Student: The target is a bacterial aminoacyl-transfer RNA synthetases class-II family profile domain-containing protein.

Target sequence: MKIQAPRGMRDFTPALLRKRNYVIDILKQQFTHYGFLPIETPAMELLSSLTGKYGDEGDQLMFKVLNSRIHEQKDAAAIQAALLTLATSGKDSTLITERALRYDLTVPFARFVASHQHELQFPFRRYQIQPVWRADRPQKGRYREFWQCDIDSIGAKSLLNECEVLQLCDAVLNA

Starting nanobody, numbered sequentially along its chain: QVQLQESGGGLVQPGGSLRLSCAASGTDISDSFMGWYRQAPGKERELVASIFRGNITDYAESVEGRFTISRDNVKNTLYLQMNSLKPEDTAMYYCRDIVTQSWGQGTQVTVSS

Structure prediction before any mutation:
């Protein structure tokens, strides 16, 4: 009997986790020093929020989540038809999948801002350090579950944001 | 000073379509977070659709699949394509620059047989 993590995903041993946490702690300290605020978004987003945002290739590489308790739905014939359509044309149905694991942190950030704009001050500078999921073929150094560090702002010109990110990267490398 | 001017509203039958436009000046809509809001009589304004850089869009559940937000960065103009209109879509529609908190004056959409 094999006991193993899913292909392209991994456990973090105490030593590996200690190294990752050390880097993350440095990043958090630097981001906070430069006035970025942390947010977190759910691991899952509604599939409709993600679809069409990553091009055809990206959309095909999302991990889509099967609805729970699908056998308890009253219209089994509608479920069967939706499954057949998905199998033959790739067209999704909310009868089968309503949610997907996030593919990046930027699309969830835009949704977060749309949902919470009344609570935010602009320009809004945020960081997220969270895992993302992509159904790519696993390769050396490329996992299907991996952590992203995303720094972004709303209400500042793109050039200014890029300049501040370069300064933060330099500070982290020298620390 | 940000100025937003909506147009394209009108009277339409149920099932019909309209395209709203919002001409912007004093802000670059490609760098901003733009939204369409609506206010039905006796109700609060609600966000209907939003667009972020990279054409990242979000929609209220009530309009998902029927409305499409878009922009023309050359004309600095925001659009809302509204298809399969229903009587409950009747409202004053407002363009907003969410970052600067600027509003347009609104354009009326009435869906009635």
């Amino acid at each position: 009997m094999k006991i193993q993590a899913p292909r392209g995903m991994r456990d973090f041993t105490p030593a590996l986790l200690r190294k990752r946490n050390y880097v993350i702690d440095i990043l958090k300290q630097q981001f906070t020093h430069y006035g970025f605020l942390p947010i977190e978004t759910p691991a899952m987003e509604l599939l409709s929020s993600l679809t069409g945002k990553y091009g055809d290739e990206g959309d095909q590489l999302m991990f889509k989540v099967l609805n729970s308790r699908i056998h308890e739905q009253k219209d089994a014939a509608a479920i069967q038809a939706a499954l057949l359509t998905l199998a033959t044309s790739g067209k999704d149905s909310t009868l089968i999948t309503e949610r997907a694991l996030r593919y990046d942190l930027t699309v969830p950030f835009a949704r977060f801002v749309a949902s919470h704009q009344h609570e935010l001050q602009f320009p809004f500078r945020r960081y997220q350090i969270q895992p993302v999921w992509r159904a790519d073929r696993p390769q050396k150094g490329r996992y299907r579950e991996f952590w992203q560090c995303d720094i972004d702002s709303i209400g500042a010109k793109s050039l200014l944001n890029e300049c501040e990110v370069l300064q933060l990267c330099d500070a982290v490398l020298n620390a | 000073q940000v100025q937003l001017q909506e147009s394209g509203g009108g009277l339409v039958q149920p099932g019909g379509s309209l395209r709203l436009s919002c001409a912007a000046s004093g802000t670059d809509i490609s760098d901003s977070f733009m939204g369409w809001y609506r206010q039905a009589p006796g109700k609060e304004r609600e966000l209907v659709a939003s667009i972020f850089r990279g054409n990242i869009t979000d929609y209220a559940e009530s309009v998902e699949g029927r409305f499409t937000i878009s922009r023309d960065n050359v004309k600095n103009t925001l659009y809302l394509q509204m298809n399969s209109l229903k009587p409950e879509d009747t409202a004053m529609y407002y363009c907003r620059d969410i970052v600067t908190q600027s509003w347009g004056q609104g354009t009326q959409v009435t869906v009635s047989s």

Tutor: Every structure and every change in binding here is a prediction, not a measurement.

Student: What does T57S+D58L do to the nanobody?

Tutor: It is predicted to boost binding and becomes the reference, the design that further replacements build on. In CDR2, S57 keeps threonine's backbone hydrogen bond to target K53. Where D58 lay against target R111, L58 also reaches S49 and A110. Leucine plausibly suits the nonpolar parts of this helical surface, though neither replacement is tested alone.

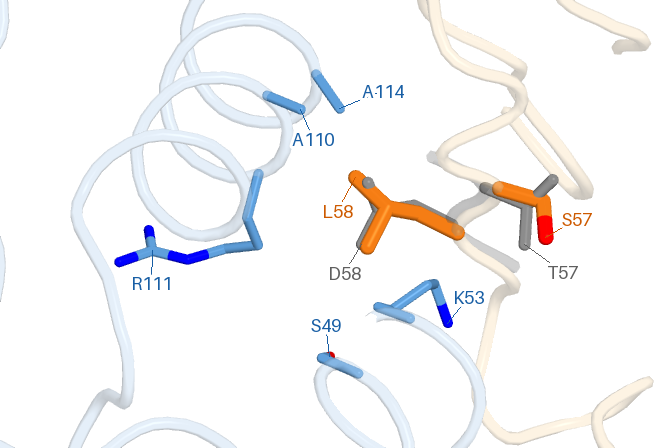
D58L and T57S near target S49, K53, A110 and R111, with old side chains gray, new ones orange and target residues blue. Dashes in these pictures mark polar contacts in a single prediction; the text goes by what most predictions agree on, which may be fewer bonds.

Student: What about S57D+I98V+Q101G?

Tutor: The calculation favors it, so it is the new reference. D57 keeps the backbone hydrogen bond to target K53 and adds a salt bridge to it. In CDR3, V98 rests on target Q117 and F122 as isoleucine did, while G101 gives up a faint touch on target L120 and F122. Charge pairing is an appealing explanation, but the replacements share the credit.

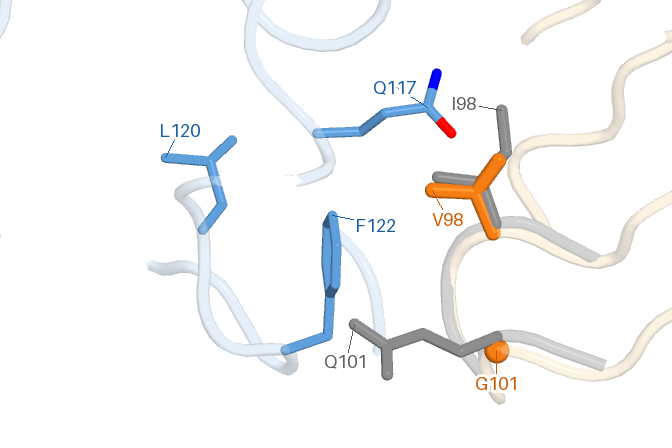
I98V and Q101G beside target Q117, L120 and F122.

Student: And D31E, in CDR1?

Tutor: It scores about level with the reference, which stays. D31 has no stable contact, and the longer glutamate only grazes target I154, suggesting a position at the edge of the interface.

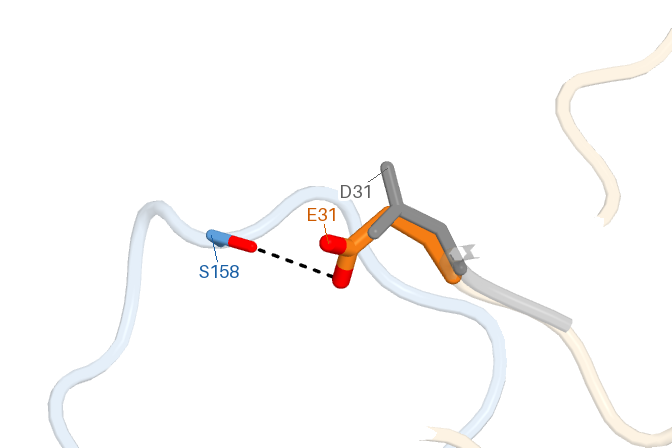
D31E with target S158.

Student: How does N55S+D57P+V98K fare?

Tutor: It scores far below the reference and is dropped. S55 settles against target A110, where N55 only brushed K53, but P57 loses both the hydrogen bond and the salt bridge to that lysine. K98 trades valine's packing on target Q117 and F122 for a hydrogen bond to Q117. The nanobody also shifts, breaking the bond from its Y37 to Q117. Proline may distort the loop, and lysine may suit the F122 surface poorly.

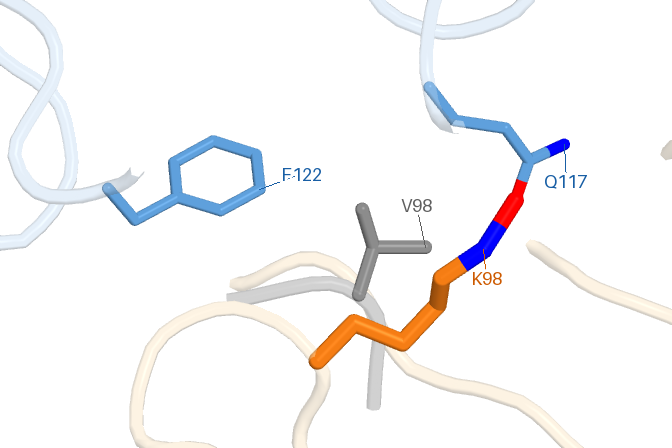
V98K beside target Q117 and F122.

Student: What happens with F33Y?

Tutor: Predicted binding is essentially unchanged, so the reference keeps F33. Either ring covers target A110, V113, A114 and I154. The tyrosine hydroxyl adds hydrogen bonds to the backbone of A110 and A114, while binder R53 loses its bond to the backbone of target S153. The gains and losses may cancel.

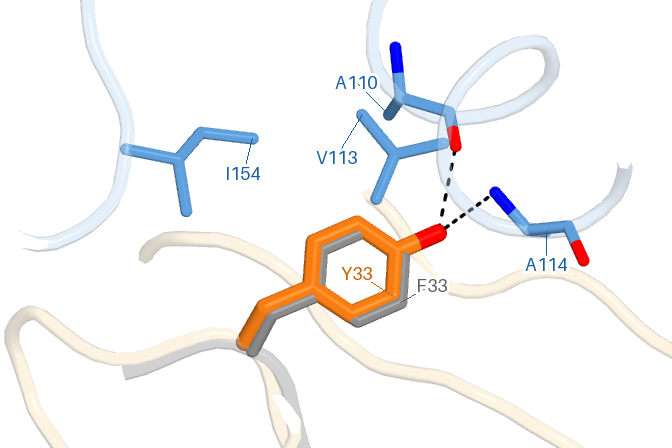
F33Y among target A110, V113, A114 and I154.

Student: And F52W+I56V+R96T?

Tutor: The calculation strongly disfavors it, and the reference stands. Beforehand, F52 sits on target A110 and I154, I56 sits on target V107 and A110, and R96 hydrogen bonds to target Q117. The new design cannot be placed reliably, so its contacts are unknown. A bulkier ring at 52 or a shorter side chain at 56 or 96 could be responsible.

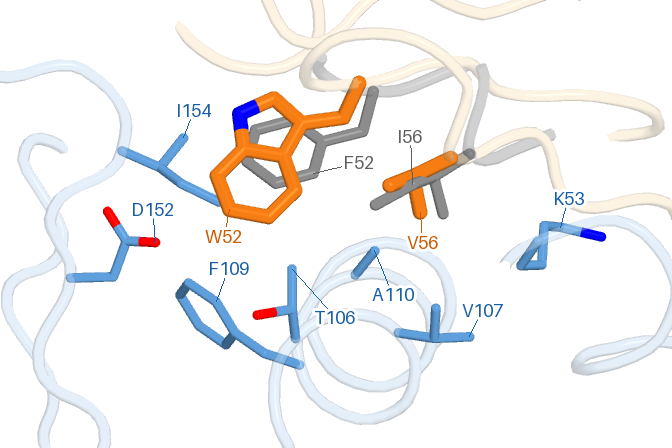
F52W and I56V near target V107, F109, A110 and I154.

Student: What does L58R do?

Tutor: The modelled interaction gets much weaker, so leucine stays. Arginine hydrogen bonds to target S49 and still lies against R111, but leucine's packing on target S49 and A110 is gone. Putting a positive charge beside the target's arginine probably adds to the cost.

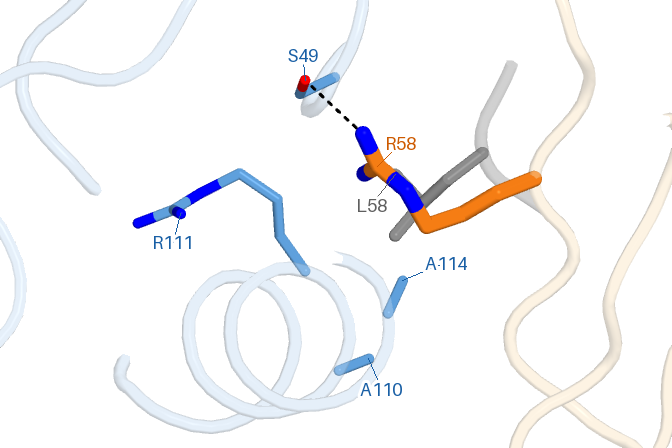
L58R beside target S49, A110 and R111.

Student: And L58I at the same position?

Tutor: It is predicted to diminish binding and is not kept. Isoleucine retains target R111 but loses S49 and A110. It matches leucine in size and is also hydrophobic, but it branches closer to the backbone, so this site seems to select for shape too.

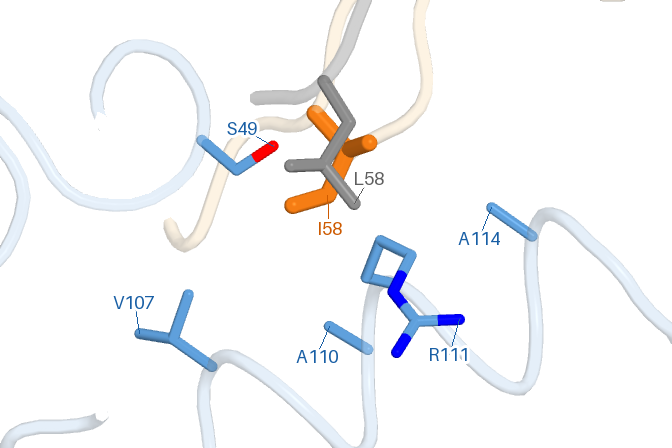
L58I with target S49, V107, A110 and R111.

Student: What comes of F33N+I56V+V99I?

Tutor: It scores far below the reference and is set aside. No dependable bound arrangement emerges. In the reference, F33 covers target A110, V113, A114 and I154, I56 meets target V107 and A110, and V99 meets target F122 and G155. A small polar asparagine seems a poor substitute for the ring, but I56V also appeared in the earlier design that could not be placed, so the blame is unsettled.

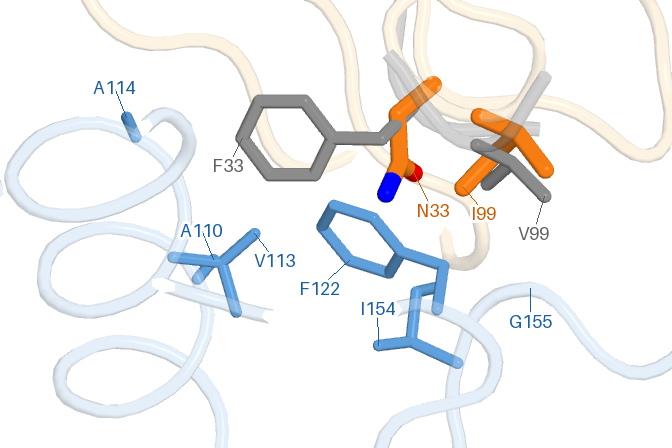
V99I and F33N near target A110, V113, F122, I154 and G155.

Student: How about F52G+V98W?

Tutor: The calculation disfavors it, leaving the reference as it is. Glycine gives up the contacts F52 made with target A110 and I154. W98 keeps target Q117 and F122 and extends to V113 and A114, while binder F33 loses A114. The wider reach of tryptophan may fail to repay the missing ring, or it may itself crowd F33.

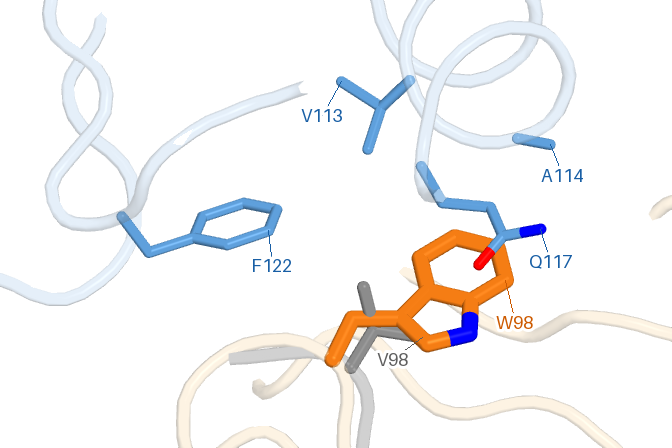
V98W beside target V113, A114, Q117 and F122.

Student: And F33Y+V98A?

Tutor: The modelled interaction gets weaker, and neither replacement is kept. Y33 again preserves the ring's packing and bonds to the backbone of target A110 and A114. A98 only skims target Q117 and F122, where valine sat snugly. Since F33Y alone was neutral, V98A is the likely cause, with alanine apparently too short to fill the space.

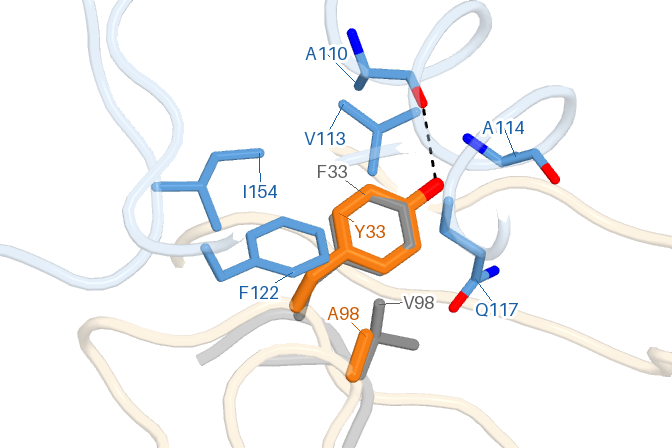
F33Y and V98A with target A110, A114, Q117 and F122.

Student: What is the effect of I56G?

Tutor: It is predicted to diminish binding sharply, so I56 remains. Isoleucine lies on target V107 and A110, whereas the glycine design has no trustworthy placement. This single replacement shows that the position matters in the model, perhaps because glycine both removes hydrophobic contact and loosens the loop.

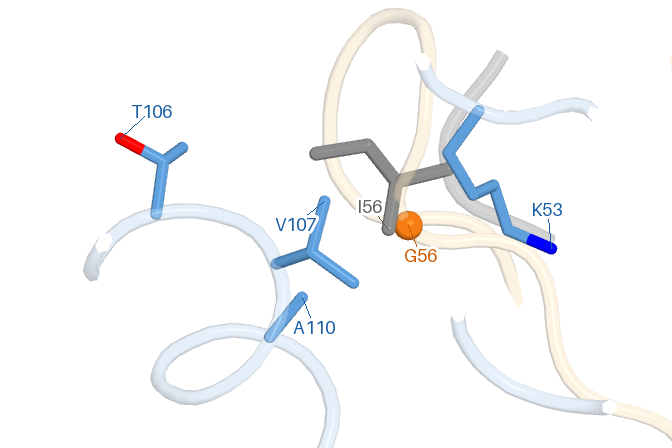
I56G near target K53, T106, V107 and A110.

Student: What about N55D?

Tutor: It scores above the reference and takes its place. N55 only brushed target K53, and D55 has no lasting contact, so direct contacts do not explain the gain. Its neighbors do pack more widely: binder F52 gains target V113, binder R53 gains target I154, and binder I56 gains target K53. Aspartate may settle the loop or attract that lysine from a distance.

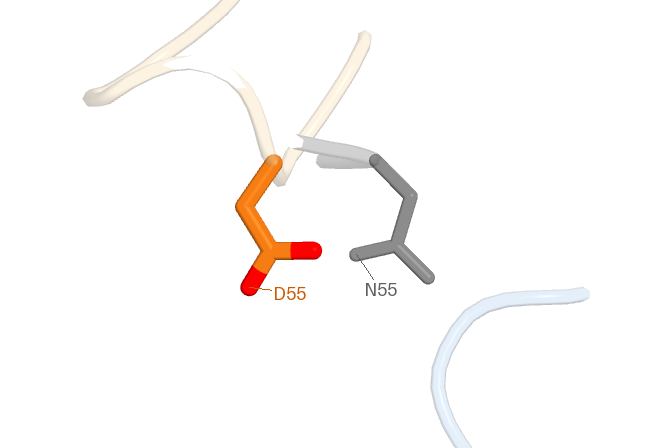
N55D, with no target residue close enough to be drawn.

Student: How does S32M+L58V compare?

Tutor: It is heavily disfavored by the calculation and is dropped. M32 loses serine's slight touch on target I154. V58 keeps target A110 and R111 but exchanges S49 for A114. Binder F33, R53 and I56 each lose some packing, although binder L47 and E64 gain contacts. Valine branches early, like isoleucine, which makes it a suspect, but S32M could contribute.

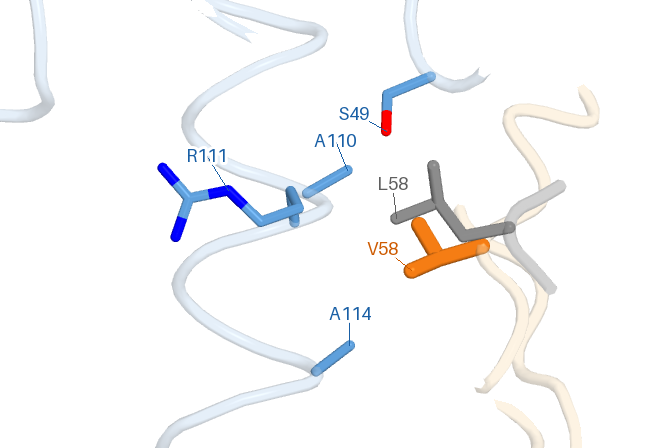
L58V beside target S49, A110, R111 and A114.

Student: And I56G, now that D55 is present?

Tutor: The modelled interaction again gets much weaker, and the reference holds. Here I56 spans target K53, T106, V107 and A110, and with glycine the nanobody once more has no reliable placement. D55 evidently cannot make up for that side chain.

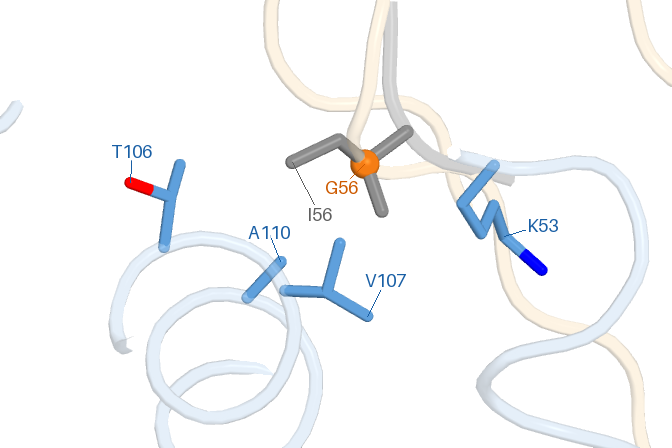
I56G among target K53, T106, V107 and A110.

Student: What does I56L+L58W give?

Tutor: It scores far below the reference and is not adopted. L56 keeps target K53 and V107 but loses T106 and A110. W58 retains leucine's partners and adds target V107. Meanwhile, binder F33 and R53 lose target I154, and binder F52 loses target V113. The altered shape and bulk may lever these neighbors away, though the two effects cannot be separated.

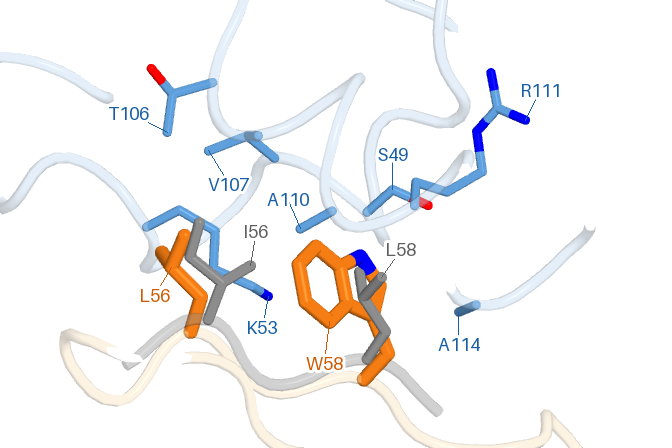
L58W and I56L near target S49, K53, V107, A110 and R111.

Student: Which design is best overall?

Tutor: The one carrying N55D+T57D+D58L+I98V+Q101G relative to the start. It scores far above the starting nanobody, and its interface is predicted with confidence.

Final sequence: QVQLQESGGGLVQPGGSLRLSCAASGTDISDSFMGWYRQAPGKERELVASIFRGDIDLYAESVEGRFTISRDNVKNTLYLQMNSLKPEDTAMYYCRDVVTGSWGQGTQVTVSS

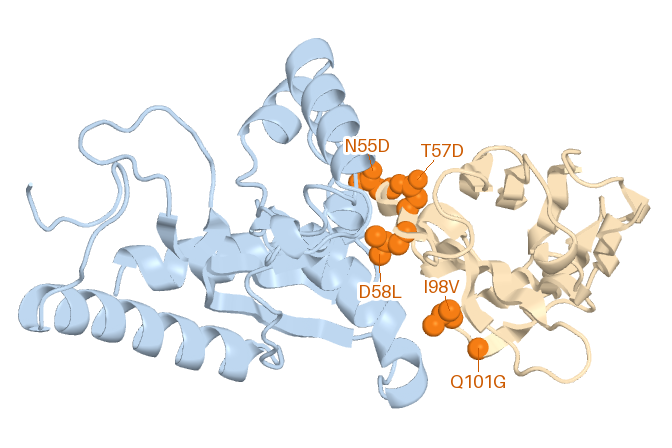
The whole final complex, with the target pale blue, the binder pale orange and side chains that differ from the start as orange spheres.

Student: So what does this target want from a binder?

Tutor: The predictions favor closely fitted hydrophobic side chains over the target's helical surface from T106 to A114 and nearby I154. On the binder, that means aromatic rings at 33 and 52, isoleucine at 56 and leucine at 58, with valines at 98 and 99 covering target F122.

Polar contacts surround this core in the favored model. Binder D57 pairs with target K53, binder R53 pairs with target D152, and binder Y37 and R96 hydrogen bond to target Q117, though none is tested alone. Aspartate at binder position 55 is also favored, apparently indirectly.

The predictions disfavor glycine at 56, arginine or isoleucine at 58, and probably alanine at 98. Designs that remove the ring at 33 or 52, put proline at 57, or introduce tryptophan at 52, 58 or 98 also score lower, although always with other replacements present. Extra hydrogen bonds or bulk do not reliably boost predicted binding, so preserve the fit of the core first.